# Substitutions in a minibinder against a Roseobacteraceae esterase

The target is an alpha/beta hydrolase family esterase from Roseobacteraceae.

Target sequence: MVAPSGLPWADGKPADWSVRDGWNTYPRNDREFLRAVLADAAERAGVDPDGLLLSGFSRGGSMVWDVACQAPEFAAGYAAVSGGFWLPMTRSCKGPVRLLHIHGFADAVVPLEGRAIPGASVVQADIWEGLQLWRRENGCPSNAAEHEAAGSFWRKRWDCEAGGLELILHKGGHGLPKGWSTMALDWFERPEN

Starting binder: MSRTLIVTFRVGGLSVILLFMFPPRDDDRETVEEFEFRFRGKTVTITLRDRRDDVSADVRISS

Co-folded model of the target and the binder:
């Protein structure tokens, strides 16, 4: 019989909940709210930060990048799907992180090149420039140490001085590609050294 | 109305926090997406339900 200490709560039942509407509002109070909600969720789960993976999709992927940048000690790994920084893009972060980024090559909602949203004050930043920032923060060389193409996926991994950086591109659009969660967990399980 | 889900669970010593954002809907349909993966001998199934007035998630962990 397995002791319940290895599960989010007794009986292995899940924990989930909704964030209030504050995520759609600008300015910074929404970030502080999100950080408090994430810290509360981590505390309730009894988590060791060294065993915590933070992941998210679309706007949630953008939040993953923001948390990684502003609070790199929050989780051991960060896996973002189809989301990145918005403008104005930060020029630096508070430390290196272990980051996986998954993105559709044909994504027209959060295009790799970035886009201005017509009639809005919000501009989605260039994902490639965001990845350059992560390479600088982690001390990664310009060239990837490893790359491969397998099926509908293209993967790159850099050997960084600290943290880590991996990019997975798929040929689809804005969405969670089949197998994304397995790819993120397999990535997280690989040792940094 | 909240269109953001924060899903938390723990499996095999790994703690996971997932952030989902759903775009606004102007219909009454329900979209259901399901993700499944294995980790340390456990199967984790996440079911996301997206309705105009509500978003929710269910996480099942089984052997």
């Amino acid at each position: 019989m397995v002791a319940p200490s290895g599960l989010p709560w007794a009986d292995g039942k899940p924990a989930d909940w909704s964030v209030r509407d504050g995520w759609n509002t600008y300015p910074r109070n929404d970030r502080e709210f999100l950080r408090a909600v994430l810290a509360d969720a981590a505390e309730r789960a009894g988590v060791d930060p060294d065993g915590l993976l933070l992941s998210g999709f679309s706007r949630g992927g953008s939040m993953v990048w923001d948390v990684a940048c502003q609070a790199p000690e929050f989780a051991a790994g960060y896996a973002a799907v189809s989301g990145g920084f918005w403008l104005p893009m930060t020029r630096s972060c508070k430390g290196p992180v272990r980051l996986l980024h998954i993105h559709g090559f044909a994504d027209a909602v959060v295009p790799l090149e970035g886009r201005a949203i017509p009639g809005a004050s919000v501009v989605q930043a260039d994902i490639w420039e965001g990845l350059q920032l992560w390479r600088r923060e982690n001390g990664c060389p310009s060239n990837a140490a490893e790359h491969e193409a397998a099926g509908s996926f293209w993967r790159k991994r850099w050997d960084c001085e600290a943290g880590g950086l991996e990019l997975i591109l798929h040929k689809g659009g804005h969405g969670l590609p089949k197998g994304w969660s397995t790819m993120a967990l397999d990535w997280f399980e690989r040792p940094e050294n | 109305m909240s269109r953001t889900l924060i899903v938390t669970f723990r499996v095999g010593g790994l703690s996971v926090i997932l952030l989902f954002m759903f775009p606004p809907r102007d219909d009454d349909r329900e979209t259901v997406e399901e993700f499944e993966f294995r980790f340390r001998g456990k199967t984790v199934t996440i079911t996301l339900r997206d309705r105009r007035d509500d978003v929710s998630a269910d996480v099942r962990i089984s052997s």

All structures and binding outcomes here are computed predictions, and none has been measured.

## S2D/L5Y/E33R

S2D/L5Y/E33R is predicted to strengthen binding greatly and becomes the running best. Binder loop residue S2 hydrogen-bonds to the backbone of target V19 and rests against R20, whereas D2 only grazes target T25, N29 and R59. Neither Y5 nor R33 holds a contact. The binder repositions, pairing its T8 backbone with target V19, but no single substitution can be credited.

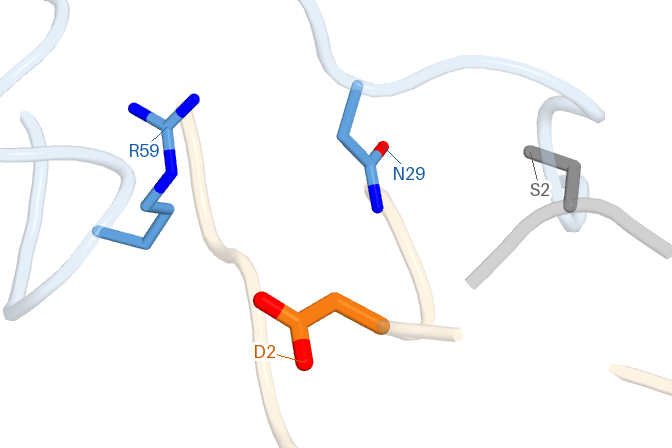
S2D near target N29 and R59, with the old binder overlaid on the new pose, the old side chain gray, the new one orange and target residues blue. Here and below, any dashes link polar atoms that lie close in one sampled model; the text goes by what most predictions agree on, which may be fewer bonds.

## F37H

Swapping in F37H is expected to leave a weaker binder. On the binder's third strand, F37 lies against target S181 and L185. Histidine adds a hydrogen bond to S181 but loses L185, which suggests that nonpolar coverage of this helix matters more.

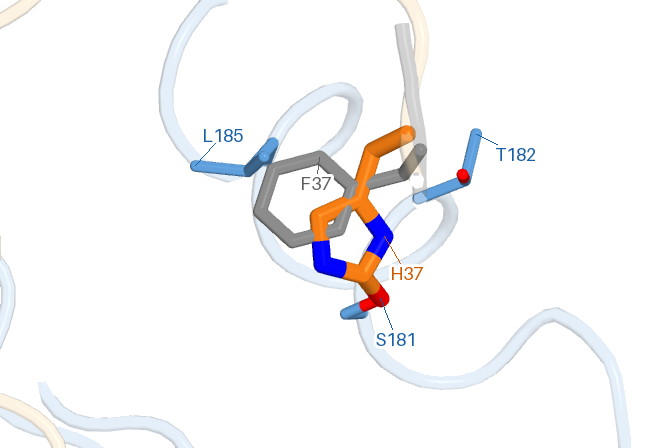
F37H with target S181, T182 and L185.

## I17V

The predicted binding outlook for I17V is strongly negative. From the binder's second strand, I17 reaches target A42, L52, L54 and F74. Valine preserves the backbone hydrogen bonds to target L53 and S55, but its side chain retains only L54. One carbon shorter, it probably underfills this hydrophobic pocket.

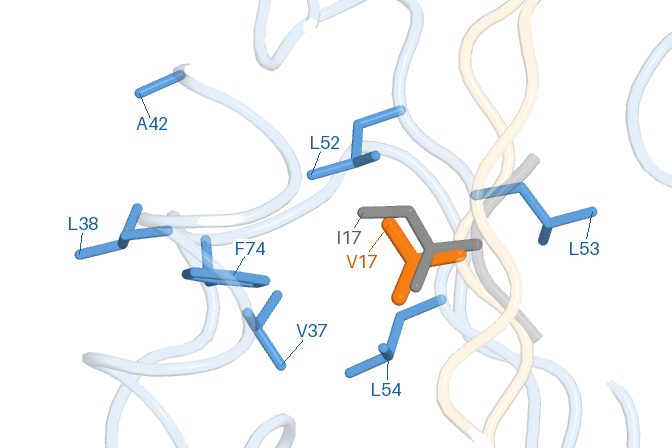
I17V among target A42, L52, L54 and F74.

## L19I

With L19I adopted, the modelled binder holds the target more loosely. Both residues pair with the backbone of target S55 and F57 and touch G60 and M63, and isoleucine even adds L38 and L54. However, the binder moves and its T8 unpairs from target V19. Branching nearer the backbone may disturb the fit.

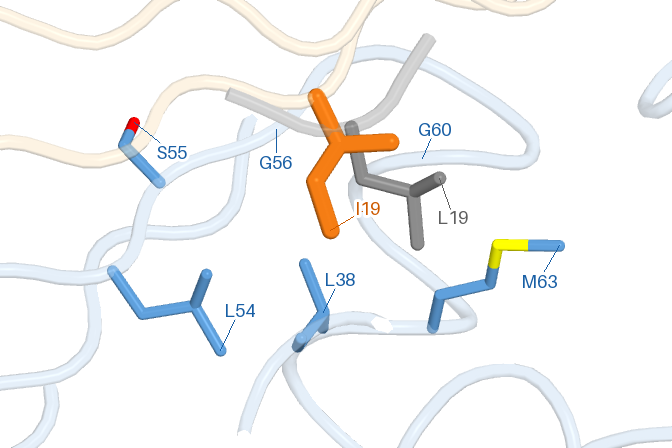
L19I among target L38, L54, G60 and M63.

## D2S/L14S/V55P

Carrying D2S/L14S/V55P, the binder is predicted to bind less readily. Position 2 stays peripheral. On the second strand, S14 keeps leucine's contact with target F188 and adds a hydrogen bond to E189. On the fifth, P55 loses valine's contact with target N24. Proline lacks a backbone NH and may disrupt that strand, though its effect is not isolated.

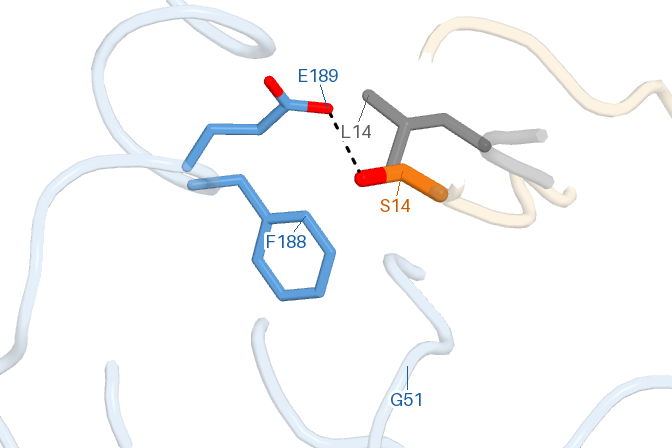
L14S beside target F188 and E189.

## T4L/R10Y/F35I

When T4L/R10Y/F35I enters the running best, computed binding weakens. Binder T4 hydrogen-bonds to target N24 and N29 and touches Y26, while leucine merely brushes M63. Y10 gives up arginine's backbone pairing and contact with target W17, and I35 trades target L176 for W180. The first strand's lost hydrogen bonds are a plausible cause, but the substitutions cannot be separated.

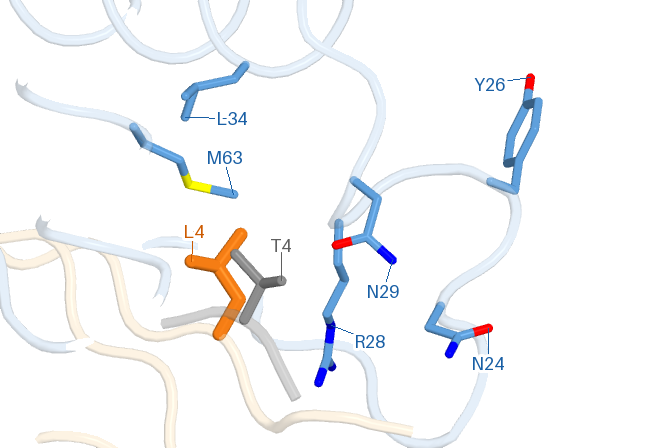
T4L near target N24, Y26, N29 and M63.

## F9A

F9A is predicted to weaken binding. Binder F9 touches target S18, whereas alanine sits against W17, and neighbouring binder residues T8 and R10 lose their backbone pairing with target V19 and W17. The ring may help position the first strand along this segment.

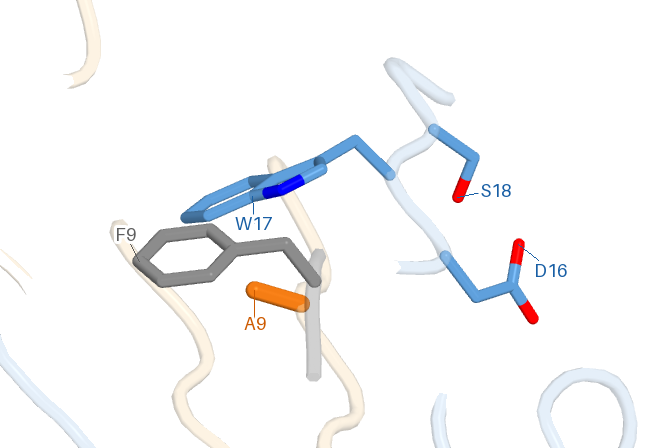
F9A beside target D16, W17 and S18.

## I6P/T8V/L19I

Swapping in I6P/T8V/L19I should leave a weaker binder, by prediction. Position 6 moves from target L38 to W23 and F33. V8 touches target W9 and W17 but loses threonine's backbone bond to V19, while I19 stays paired. L19I is unfavorable alone, so the other substitutions' roles remain uncertain.

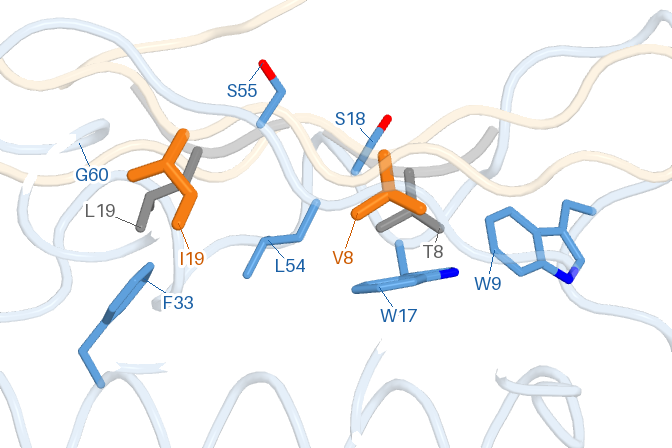
L19I and T8V with target W9, W17, F33, L54 and G60.

## M21V

For M21V, the computed binding outlook is negative. On the binder's second strand, M21 spans target N29, L34, R59 and G60, while valine reaches only R59 and M63. It apparently gives up methionine's reach without offering a polar group in exchange.

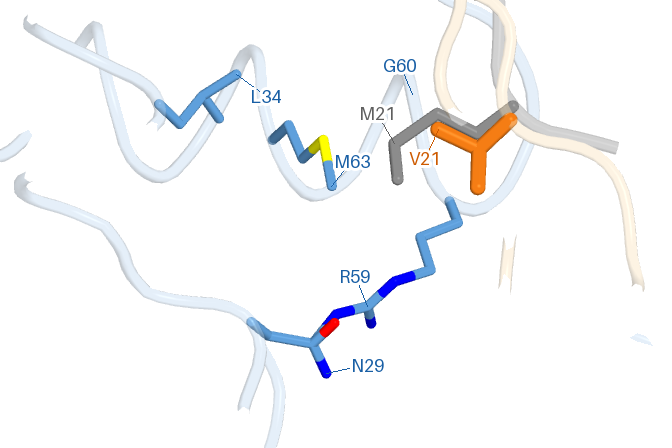
M21V among target N29, L34, R59, G60 and M63.

## D2N/F9I/I17V

Once D2N/F9I/I17V is adopted, the binder is expected to bind far more loosely. N2 only skims target T25, I9 loses target S18, and V17 again misses target A42 and F74. Since I17V alone causes a large predicted loss, it could account for this one.

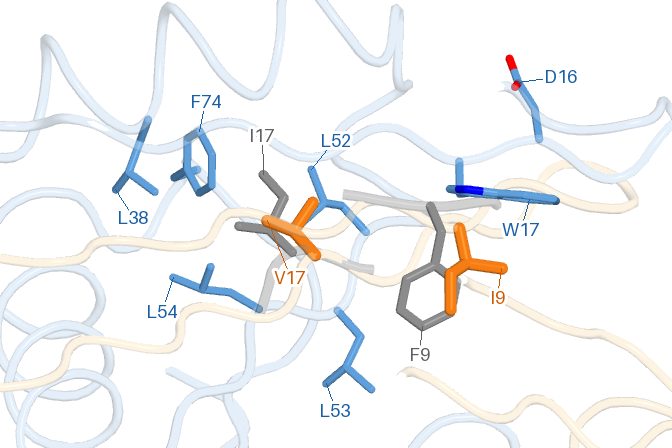
I17V and F9I with target D16, W17, L52, L54 and F74.

## F35W

With F35W, the modelled binder binds less readily. On the third strand, tryptophan keeps phenylalanine's contact with target L176 and adds W180, but binder V16 leaves target L53. The larger ring may nudge the sheet out of place.

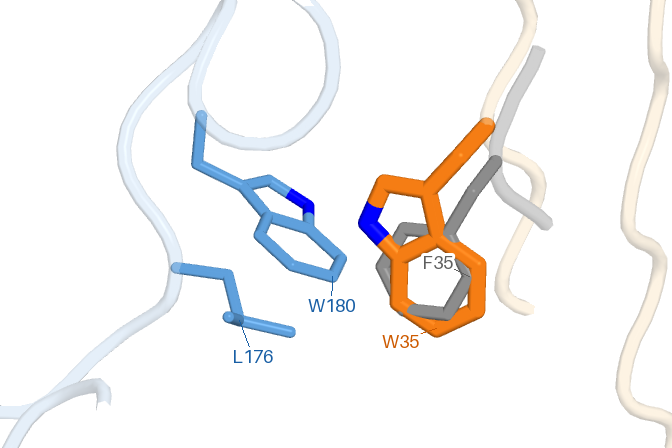
F35W beside target L176 and W180.

## F20Y

When F20Y is introduced, predicted binding is essentially unchanged, and the running best keeps phenylalanine. This second-strand ring switches from target W180 to F57, while binder F37 picks up W180. The exchanges may roughly cancel.

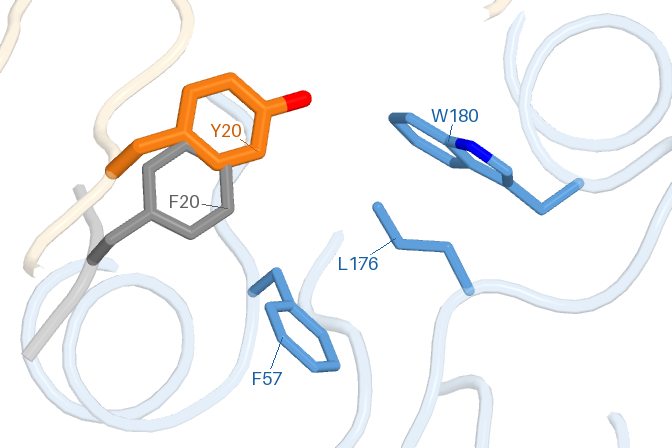
F20Y near target F57, L176 and W180.

## I61V

I61V sharply weakens predicted binding. On the binder's fifth strand, I61 touches target D16 and W17, and valine holds neither. Binder T8 also loses target W17 and V19, so the shorter side chain may loosen this whole edge in the present pose.

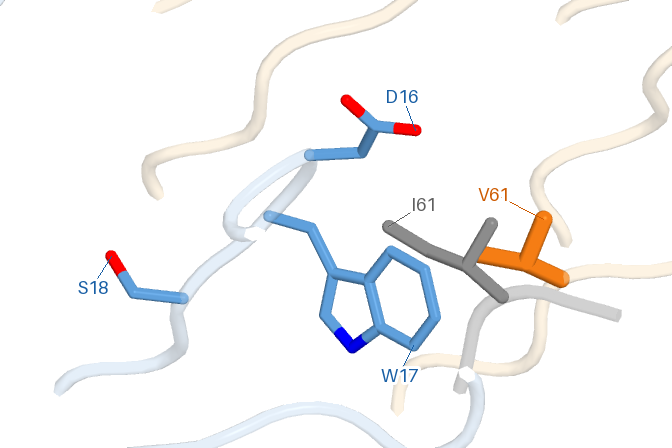
I61V near target D16, W17 and S18.

## R10W/L14F/S15K

Swapping in R10W/L14F/S15K is predicted to leave a far weaker binder, with no reliable placement on the target. Beforehand, binder R10 pairs with target W17, L14 touches target F188, and S15 nestles against target V47 and L52 while pairing with G51 and L53. Lysine could crowd that spot, but there are no dependable new contacts to identify the cause.

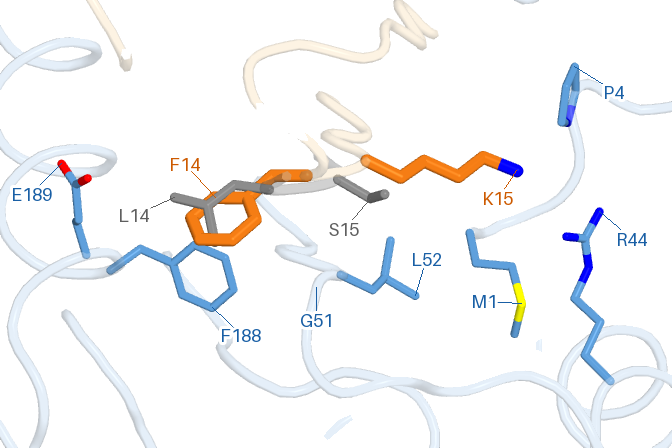
S15K and L14F near target G51, L52, F188 and E189.

## F39V

The predicted binding outlook for F39V is positive, and it joins the running best. Third-strand F39 touches target L185 and E189, while valine keeps only L185. Binder E36 gains a backbone hydrogen bond to target S181, and binder F37 reaches target W180. The smaller residue may let the strand settle against the helix, although F20Y produces those same gains without benefit.

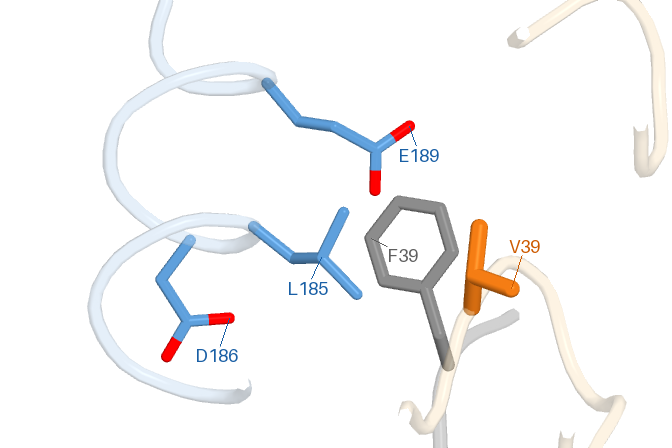
F39V beside target L185, D186 and E189.

## M21T

Once M21T is adopted, the binder is expected to bind more tightly, and this substitution is also carried forward. Threonine gives up target L34 but keeps R59, hydrogen-bonds to the backbone of G60 and extends the strand pairing with F57. Because similarly sized valine is unfavorable, the hydroxyl is the likely advantage.

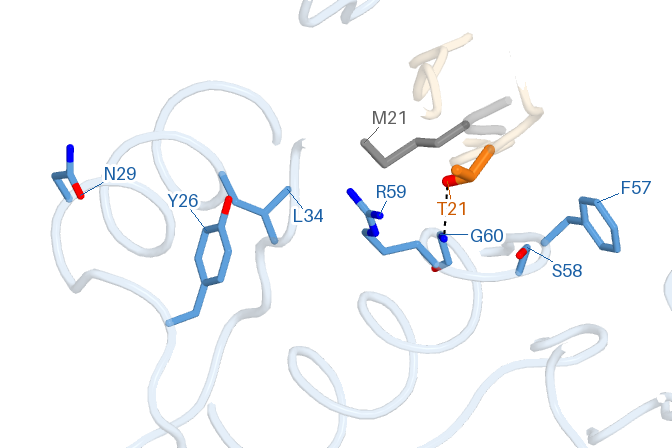
M21T among target L34, F57, R59 and G60.

## I17A/F35L/I61F

Carrying I17A/F35L/I61F, the binder is predicted to bind much less readily. A17 stays paired but loses isoleucine's contacts with target A41, A42, L52, L54 and F74. L35 trades target L176 for W180, and F61 reaches target W9 where I61 now has no lasting contact. Binder L19 and T21 both unpair from target F57. The emptied pocket echoes I17V, though the other substitutions may contribute.

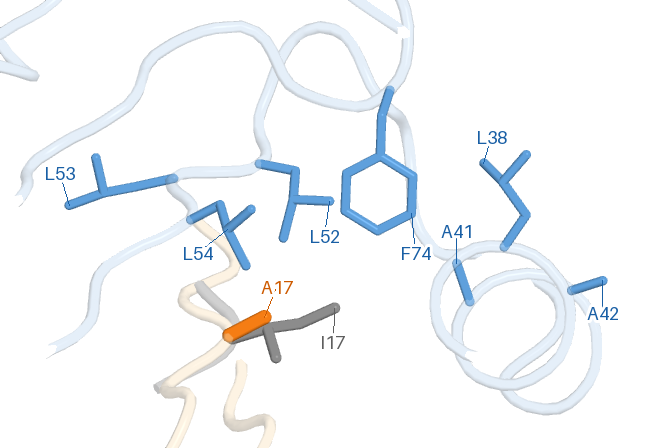
I17A among target A41, A42, L52, L54 and F74.

## The resulting design

The overall best carries S2D/L5Y/E33R/F39V/M21T. It has a confidently modelled interface and is predicted to bind far better than the starting binder.

Final binder: MDRTYIVTFRVGGLSVILLFTFPPRDDDRETVREFEFRVRGKTVTITLRDRRDDVSADVRISS

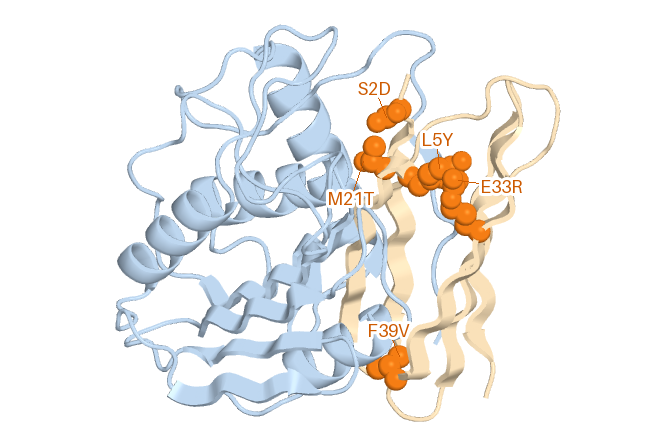
The final complex, with the target pale blue, the binder pale orange and side chains that differ from the start as orange spheres.

## What this target wants

The predictions favor a binder strand that extends the target's sheet, with binder positions 15, 17, 19 and 21 pairing with target L53, S55 and F57. The clearest side-chain preference is isoleucine at 17, filling the pocket of target A41, A42, L52, L54 and F74. Leucine is preferred to isoleucine at 19, and threonine at 21 supplies a hydrogen bond to target G60. Position 20 accepts phenylalanine or tyrosine.

Beside the pairing, the predictions favor nonpolar binder residues: L14 against target F188, F35 against L176, F37 against W180, S181 and L185, and a compact valine at 39. Binder R40 forms a salt bridge with target E189, though it is never varied.

Avoid shortening binder I17, or placing valine at 21, histidine at 37 or tryptophan at 35. Treat binder F9 and I61 cautiously, since trimming either lowers predicted binding even though neither holds a final contact. Added contacts alone are a poor guide, as several substitutions gain them while predicted binding falls.